# Reading a Mixed Helical Surface: Nanobody Changes Against an Anti-Sigma-Factor Antagonist

## The chemical problem

The target was an anti-sigma-factor antagonist from an unclassified Candidatus Kentron bacterium, possibly one domain of a longer protein. Its binding site was mostly helical and chemically mixed. Small and aliphatic residues (A30, A62, L63, A94, I96) lay beside the aromatic rings of F26 and W33, while E37, E66, R69 and Q70 placed charge and polarity close by. A binder therefore had to bury greasy surface without stranding a charge or setting like charges together.

The binder was a nanobody, with residues numbered sequentially along the chain. Structures and binding outcomes alike were computed from modelled complexes, not measured.

Target sequence: MTEPASMAELQAMGKGKFSLSGELTFTSVASLWRKGEYPFPNTNRVALDLSEVIHSDSAGLALMVEWLRQSKTRDAIIEIHNIPKQMLSLARTAGIDFLLEMPEPKSQE

Starting nanobody: DVQLVESGGGLVQPGGSLRLSCAASESGFLDGALAWYRQGPGEQRELVAVIIAERLADYADSVKGRFTISRDNAKNMVYLLMSNLRPEDTAVYYCNRFLDGPWGQGTQVTVSS

Backbone model:
Amino acid sequence: MTEPASMAELQAMGKGKFSLSGELTFTSVASLWRKGEYPFPNTNRVALDLSEVIHSDSAGLALMVEWLRQSKTRDAIIEIHNIPKQMLSLARTAGIDFLLEMPEPKSQE
Amino acid sequence: DVQLVESGGGLVQPGGSLRLSCAASESGFLDGALAWYRQGPGEQRELVAVIIAERLADYADSVKGRFTISRDNAKNMVYLLMSNLRPEDTAVYYCNRFLDGPWGQGTQVTVSS
């Protein structure tokens, strides 16, 4: 019996923590998008865990880029954790891997 | 408040080509991840192509090798070059930011002999 790995799901874990699971593909990301544009309405700091993402194509990267854009307009911060290697590789190809990684603490700026 | 105008659709024979265009009324709207969608008769709108940071383009399996998404930031335009068109590509095509935003009227593509 096939599991729902061909679908994607965002689950609230409490205390501003969210887990994204499944496959992030053209089909599955569109399904997430139709349920709601920005799913983090009750916090200004979000920890988003991707450890349960088993596959991602460019649609998954586009989802992350868009959620980060939307968080900025809401004065919110999304910290993305456990980014899949495939997603990091795509981000590097696009020249935007810096958007997905948590920066080192800065002593100047 | 942002207006999206899709154009370039029409009636074509199977195997034909079209280039769709998309203009946004505000120059910054088309930054980031951009997409083309389509909706066939009686179907849900589906994601067809995405372009991220002008460097990374990708496509739904049904159109890979036949469609090319591109953008021109100076003109605030996004394009979809469609080739080797099939009757199954018949749909209203829309452009937008990857997730959501205002939807334009779309542009009808009809592939029929």
């Amino acid at each position: 019996m096939t599991e729902p790995a061909s679908m994607a799901e965002l689950q609230a874990m409490g205390k501003g923590k969210f887990s994204l699971s499944g496959e992030l593909t053209f089909t599955s990301v569109a399904s997430l998008w139709r349920k709601g544009e920005y799913p983090f309405p009750n916090t200004n700091r979000v920890a988003l865990d991707l450890s349960e993402v088993i596959h991602s194509d460019s649609a998954g990267l586009a989802l992350m880029v868009e959620w980060l854009r939307q968080s900025k307009t809401r004065d919110a911060i999304i910290e993305i954790h456990n980014i899949p290697k495939q997603m990091l590789s795509l981000a590097r190809t696009a020249g935007i891997d810096f958007l997905l990684e948590m920066p080192e603490p800065k002593s100047q700026e | 408040d942002v207006q999206l105008v899709e154009s370039g659709g029409g009636l074509v024979q199977p195997g034909g080509s079209l280039r769709l265009s998309c203009a946004a009324s505000e120059s910054g709207f088309l930054d980031g991840a951009l997409a083309w969608y389509r909706q066939g008769p009686g179907e849900q709108r589906e994601l067809v192509a995405v372009i991220i940071a002008e460097r990374l383009a990708d496509y739904a399996d049904s159109v890979k090798g036949r469609f090319t998404i591109s953008r021109d930031n100076a003109k605030n335009m996004v394009y979809l070059l469609m080739s080797n068109l099939r009757p199954e590509d018949t749909a209203v095509y829309y452009c937008n930011r990857f997730l959501d935003g205002p939807w334009g009227q779309g542009t009808q593509v009809t592939v029929s002999s």

In the starting model, CDR2 lay over F26, S58, L61, A62, L90 and A94, while CDR3 reached V29, W33, A59, L63 and E66. Each round below was compared with the current lead, at first this starting design.

## Round 1: Y59L

Y59, in CDR2, made only marginal contact with the target's F26. The mutation replaced its aromatic ring and hydroxyl with a smaller aliphatic side chain. It was predicted to be neutral, and the starting design remained the current lead. L59 touched F26 just as lightly, so a small effect is unsurprising.

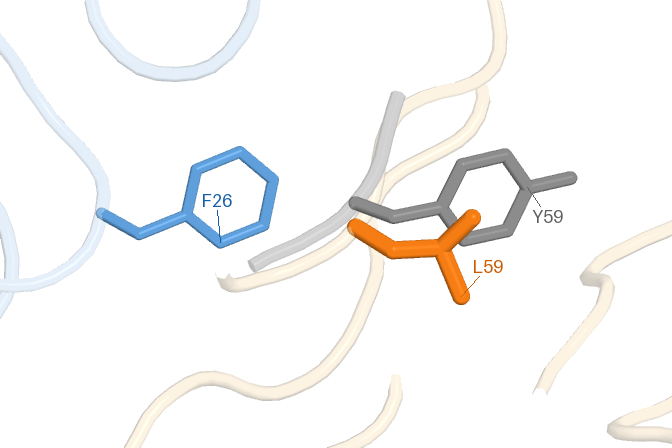
Close-up of Y59L, with the old side chain in gray, the new one in orange and the target's F26 in blue. Throughout, dashed lines are the polar contacts of just the one model drawn; the text counts only contacts that most of the models share.

## Round 2: R55H, F98H, L99Q

Three binder residues changed together. R55 in CDR2 contacted A94; in CDR3, F98 sat against V29, A59, A62 and L63, and L99 against W33 and E66. The triple mutant underperformed the current lead in silico by a wide margin and was dropped. The model gave no reliable placement for the new side chains. Two more polar residues in a largely hydrophobic contact area may have contributed, but the three effects cannot be separated.

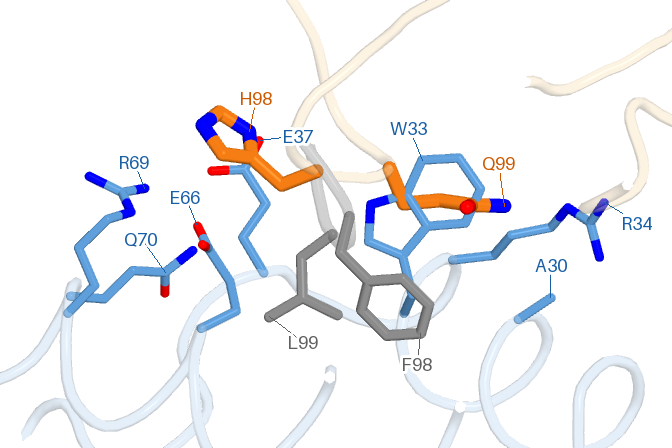
Close-up of F98H and L99Q laid onto the earlier design's pose, with target residues including W33, E66 and R69.

## Round 3: V50A, F98H, D100K

V50 in CDR2 contacted F26, F98 held its hydrophobic contacts with V29, A59, A62 and L63, and D100 in CDR3 lay near E37, an unfavorable pairing of like charges. Together the mutations were expected to reduce affinity greatly, and the lead stayed unchanged. No trustworthy new contacts emerged. Lysine could in principle have suited E37 better, so the loss may reflect the smaller A50, the more polar H98, or both.

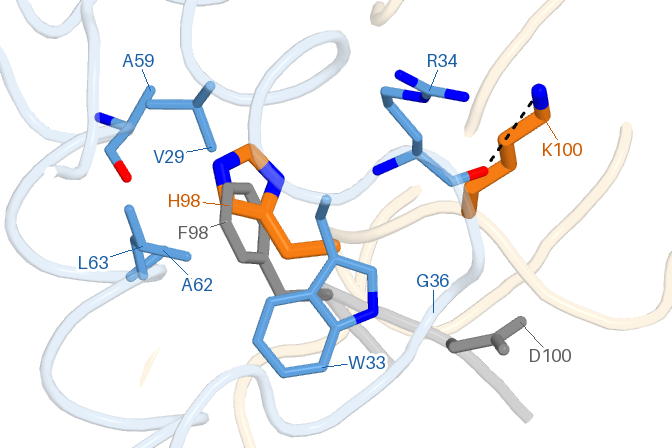
Close-up of F98H and D100K, with target residues including V29, W33, A62 and L63.

## Round 4: F98L

Here F98 changed alone, from an aromatic ring touching V29, A59, A62 and L63 to a smaller aliphatic side chain. The modelled interface deteriorated severely, and F98 was retained. L98 could not be placed with confidence. The likeliest reason is that leucine, though still hydrophobic, filled less of the space occupied by phenylalanine.

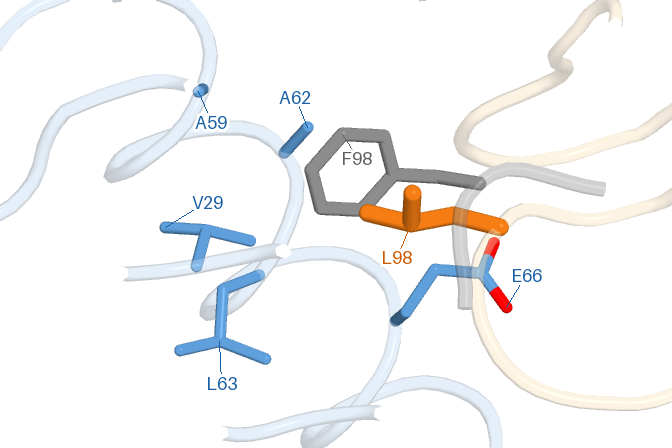
Close-up of F98L, with the target's V29, A59, A62, L63 and E66.

## Round 5: R55I, D58A, Y59D

All three mutations fell in CDR2. R55 contacted A94, D58 hydrogen-bonded to S58 and also touched F26, and Y59 grazed F26. Computed binding went down sharply, leaving the lead as it was. The new side chains had no dependable placement. Alanine could not replace the side-chain hydrogen bond of D58, a plausible part of the loss, although either neighboring mutation may also have mattered.

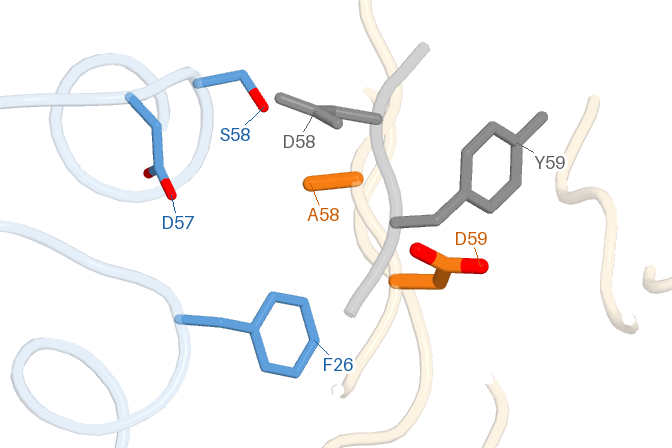
Close-up of D58A and Y59D, with the target's F26, D57 and S58.

## Round 6: A53R

A53, a small CDR2 residue, made slight contact with A94 and I96. Arginine added length and a positive charge. The mutant performed on a par with the current lead in silico and was not carried forward. R53 lay against I96, and the neighboring I52 gained contact with A94. The longer side chain evidently reached more surface, but the contacts do not show why this brought no predicted benefit.

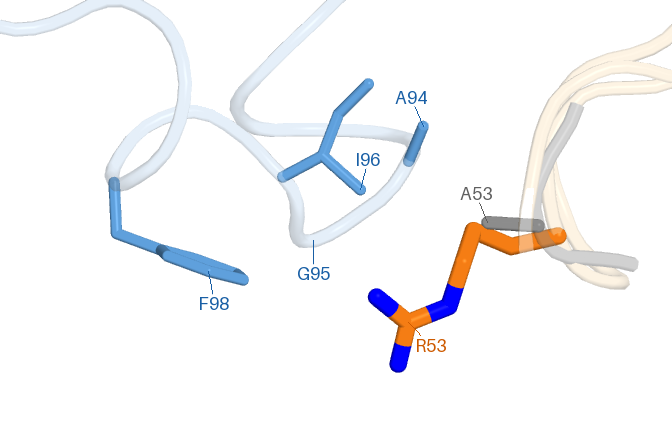
Close-up of A53R, with the target's A94, G95, I96 and F98.

## Round 7: R55H

R55 contacted A94 from CDR2, and this round tested its replacement by histidine alone. The mutation was predicted to be deleterious, so R55 stayed. H55 kept no lasting contact with the target, and F98 lost its contact with A59. Histidine's shorter reach is a reasonable explanation.

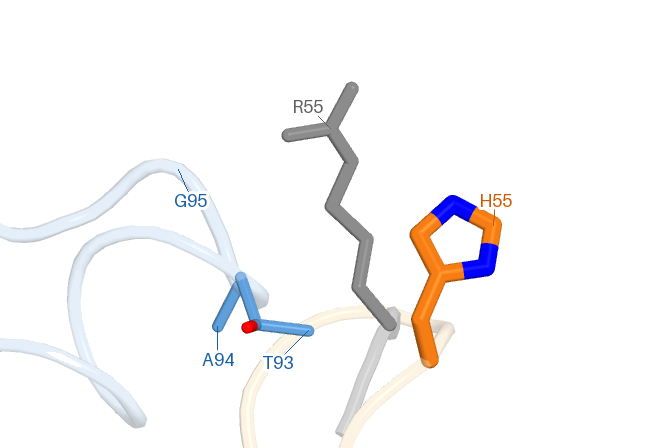
Close-up of R55H, with the target's T93, A94 and G95.

## Round 8: F98M

F98 again started from its contacts with V29, A59, A62 and L63, this time giving way to the flexible, unbranched methionine. Computed binding went down, and the lead kept its phenylalanine. M98 held A62 and L63 and gained E66, but lost V29 and A59. Elsewhere, L47 gained A30, A60 gained F26, and L99 gained Q70. These additions did not offset the loss, perhaps because methionine lacks the broad aromatic face of phenylalanine.

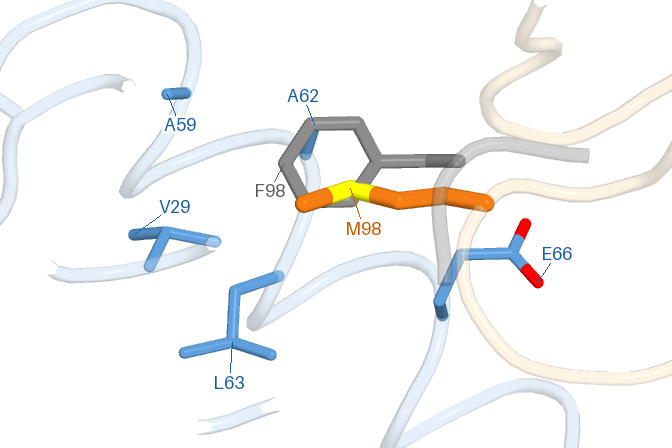
Close-up of F98M, with the target's V29, A59, A62, L63 and E66.

## Round 9: L56Y, F98L, D100H

L56 in CDR2 contacted L90 and A94, F98 contacted V29, A59, A62 and L63, and D100 sat near the like-charged E37. The combination outperformed the current lead in silico and replaced it. Y56 hydrogen-bonded to S58 and touched T93 and A94; L98 met A62, L63 and E66; H100 only brushed E37. A60 gained F26, while R55 lost A94. The new hydrogen bond and the removal of an acid near E37 may both have helped. No single mutation can be credited, and F98L had fared badly alone.

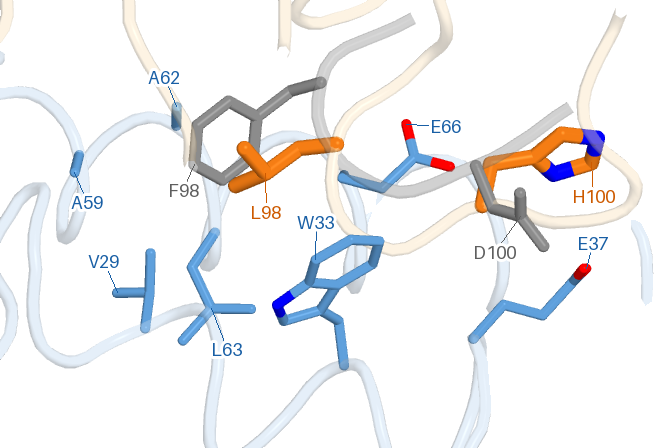
Close-up of F98L and D100H, with target residues including W33, E37, A62, L63 and E66.

## Round 10: D58N, L98I, L99K

In the new lead, D58 hydrogen-bonded to S58 and touched F26, L98 contacted A62, L63 and E66, and L99 lay against W33, L63 and W67. The triple mutant was expected to reduce affinity drastically, and none of its mutations was kept. The model did not settle on a credible arrangement. Lysine's charge was probably a poor match for the hydrophobic surroundings of L99, though the other two mutations remain possible contributors.

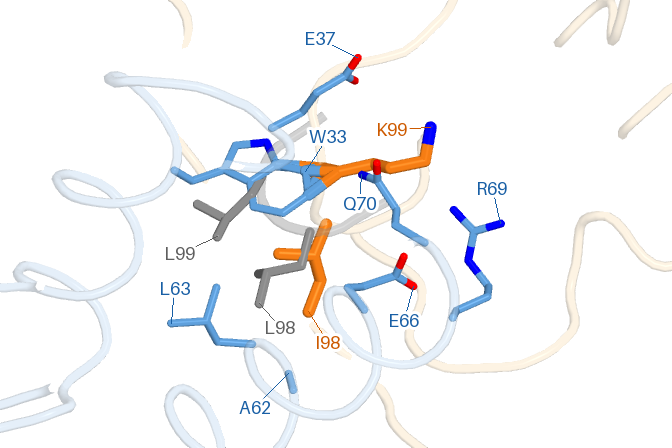
Close-up of L99K and L98I, with target residues including W33, A62, L63 and E66.

## Round 11: H100D

H100, lightly touching E37, was changed back to the aspartate of the starting design. The modelled interface deteriorated severely, so histidine stayed. D100 had no confident placement. Restoring a negative charge close to E37 is the simplest explanation, and the result suggests that H100 mattered to this lead.

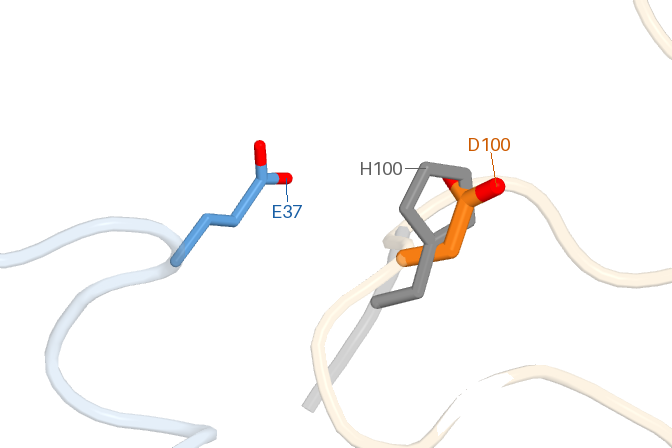
Close-up of H100D, with the target's E37.

## Round 12: Y59L

The mutation from the first round returned in a changed background, with Y59 still only skimming F26. This time it was predicted to be beneficial, and L59 entered the current lead. Its own contact was no larger than before. Elsewhere, the backbone of A33 hydrogen-bonded to E66, I52 reached V65, and the R55 side chain hydrogen-bonded to the backbone of G95. Y56 lost its packing against S58 but kept the hydrogen bond, and L98 lost E66. The benefit may be indirect; the contact at position 59 does not explain it.

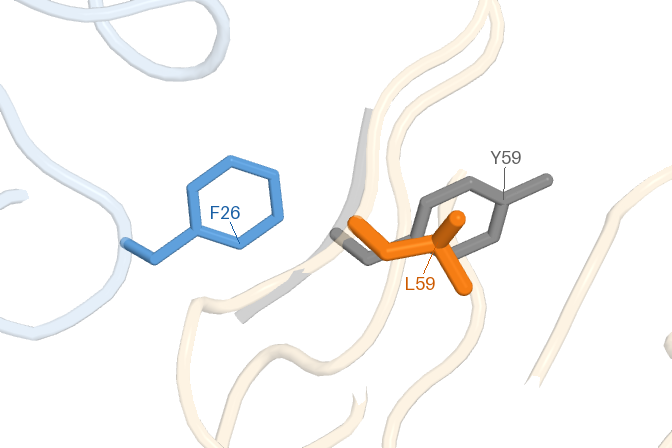
Close-up of Y59L in the later background, with the target's F26.

## Round 13: D58Y

D58 both hydrogen-bonded to S58 and lay against it. Tyrosine brought a hydroxyl but also a large ring, and it removed the negative charge. Computed binding fell steeply, and D58 was retained. Y58 could not be placed reliably. Its bulk probably suited this position poorly.

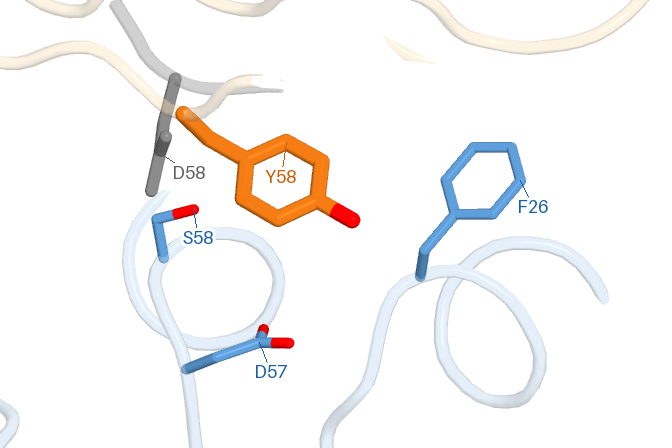
Close-up of D58Y, with the target's F26, D57 and S58.

## Round 14: Y56G, L59V, L98D

Y56 hydrogen-bonded to S58 and contacted L90 and A94, L59 grazed F26, and L98 sat on A62 and L63. The triple mutant underperformed by a wide margin in silico, leaving the lead intact. G56 kept only a trace of contact with A94, and V59 touched F26 as lightly as before. D98 formed a salt bridge with R69 but also lay near the like-charged E66. I52 gained S58 but lost V65, and the hydrogen bonds from A33 and R55 disappeared. Losing the tyrosine side chain and two hydrophobic contacts may have outweighed the salt bridge, but the shares are unknown.

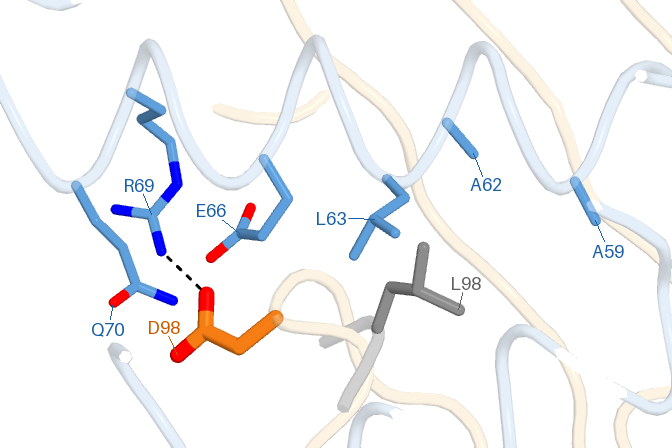
Close-up of L98D, with target residues including A62, L63, E66 and R69.

## Round 15: V50G, L98R, L99I

V50 contacted F26, S58 and A62, L98 contacted A62 and L63, and L99 contacted W33 and L63. Together the mutations were predicted to be strongly deleterious, and the lead did not change. No reliable pose was available to show new contacts. Glycine removed a hydrophobic side chain and arginine put a charge where leucine had met A62 and L63; either could have contributed.

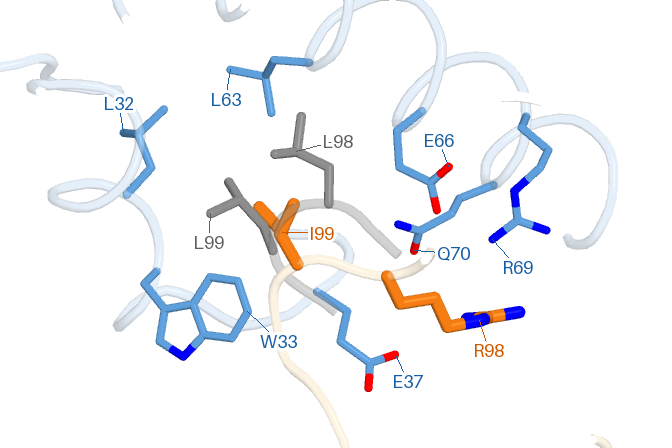
Close-up of L99I and L98R laid onto the earlier design's pose, with target residues including W33, L63, E66 and R69.

## Round 16: R55M

In this lead, the R55 side chain hydrogen-bonded to the backbone of G95. Methionine offered length without charge or hydrogen-bonding groups to match. The mutation was expected to reduce affinity greatly, and arginine was kept. M55 held no stable contact with the target. Y56 gained packing on S58 and L98 gained E66, but V50 lost S58 and H100 lost E37. The missing polar interaction is a likely cause.

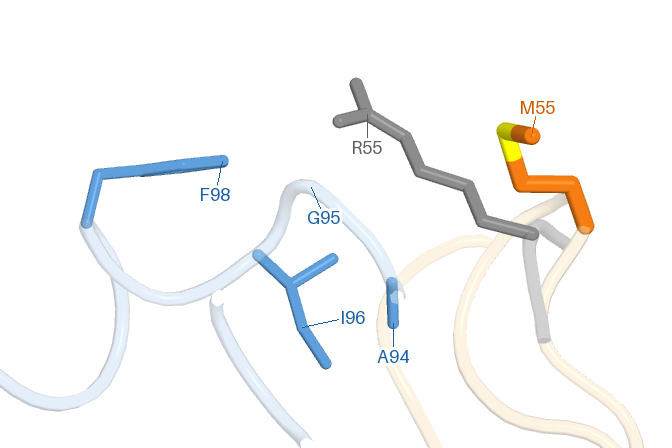
Close-up of R55M, with the target's A94, G95, I96 and F98.

## Round 17: L99V

L99 contacted W33 and L63 from CDR3, and valine shortened that side chain. The modelled interface grew plainly weaker, so L99 remained. V99 kept W33 and met E66, but lost L63. R97 gained a salt bridge with E66, while Y56 exchanged its hydrogen bond to S58 for simple packing and V50 lost S58. Valine's smaller size probably left the hydrophobic contact less complete.

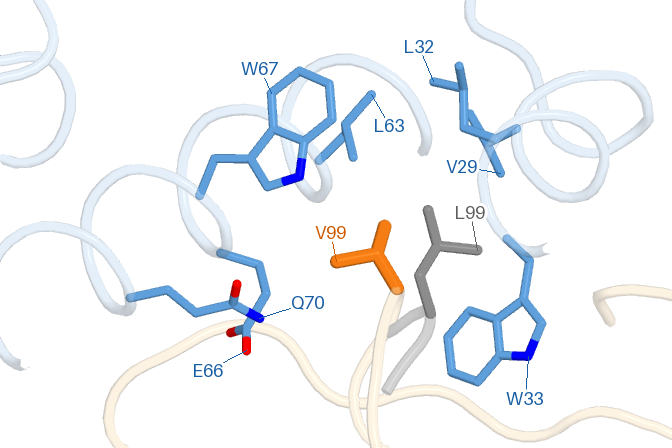
Close-up of L99V, with target residues including W33, L63, E66 and W67.

## Round 18: Y56F, D58Y, G101D

Y56 hydrogen-bonded to S58 and contacted L90 and A94, D58 also hydrogen-bonded to S58, and G101 in CDR3 lay just within reach of E37. Computed binding dropped drastically, and all three original residues stayed. The new side chains lacked a credible placement. D58Y had already been strongly unfavorable alone, so it could account for much of the loss; the effects of Y56F and G101D remain unresolved.

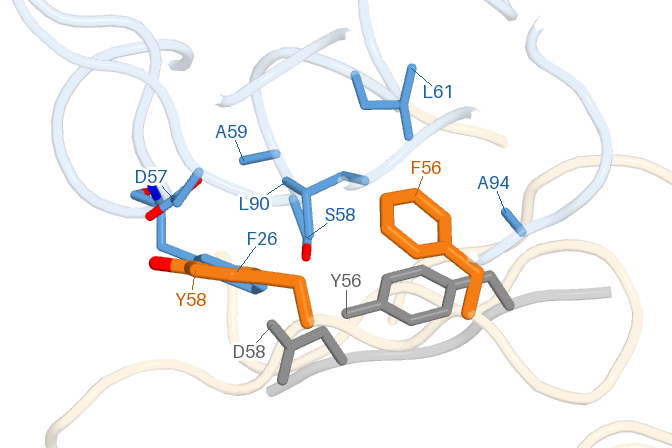
Close-up of Y56F and D58Y laid onto the earlier design's pose, with target residues including F26, S58, L90 and A94.

## Round 19: A53R

A53 now made only slight contact with I96, and arginine was tried here again. The mutation was expected to enhance affinity, and the mutant became the current lead. R53 lay against V65, I96 and L99, a wider contact than the one with I96 alone in its earlier trial. The long side chain probably covered more of this aliphatic surface in the changed background.

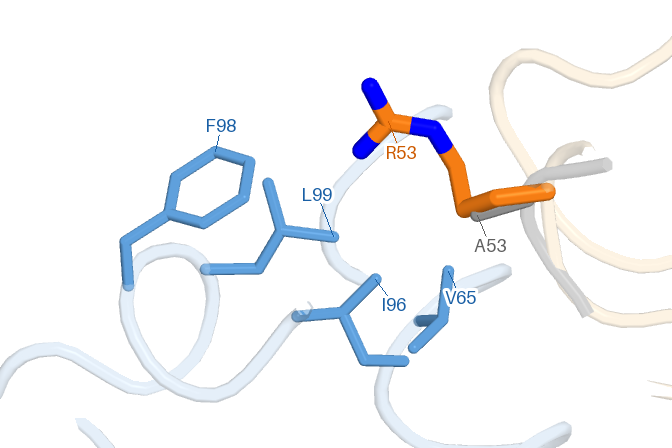
Close-up of A53R in the later background, with the target's V65, I96, F98 and L99.

## The final design and what this target wants

The last lead was also the best design overall, and was predicted to bind far better than the starting nanobody. It carried A53R, L56Y, Y59L, F98L and D100H.

Final nanobody: DVQLVESGGGLVQPGGSLRLSCAASESGFLDGALAWYRQGPGEQRELVAVIIRERYADLADSVKGRFTISRDNAKNMVYLLMSNLRPEDTAVYYCNRLLHGPWGQGTQVTVSS

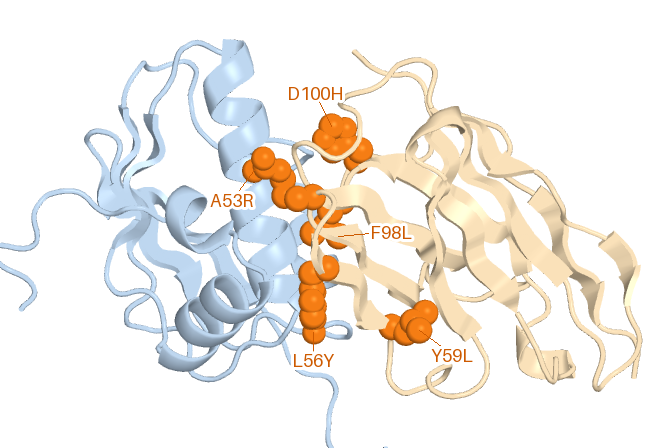
The whole final complex, with the target in pale blue, the binder in pale orange and the side chains that differ from the start as orange spheres.

The predictions favor a hydrophobic CDR3 contact flanked by well-matched polar groups. At binder position 99, leucine served best against W33 and L63: valine alone was worse, and glutamine, lysine and isoleucine appeared only in failed combinations. Position 98 also favored a hydrophobic residue, but its best choice depended on context. Phenylalanine beat leucine and methionine in the original background, whereas leucine worked alongside Y56 and H100. Histidine, aspartate and arginine there all came in unsuccessful groups.

In CDR2, D58 should be kept for its interaction with S58; tyrosine was strongly unfavorable, while the cases against alanine and asparagine are less certain. Tyrosine at 56 offered a second hydrogen bond to S58 plus contacts with L90 and A94, though its own contribution was never isolated. R55 was preferred over histidine and methionine, even though its modelled contacts shifted and the final model showed it against I96 rather than hydrogen-bonded to G95. V50 is a sensible residue to keep, since alanine and glycine appeared only in losing combinations.

Near E37, histidine at position 100 was favored over aspartate in the improved background, and in the final model it also hydrogen-bonded to E66 and Q70. Added acids near E37 or E66 are best avoided. Arginine at 53 and leucine at 59 were neutral at first and beneficial later, so the broader lesson is to retest peripheral positions once the central contacts have changed.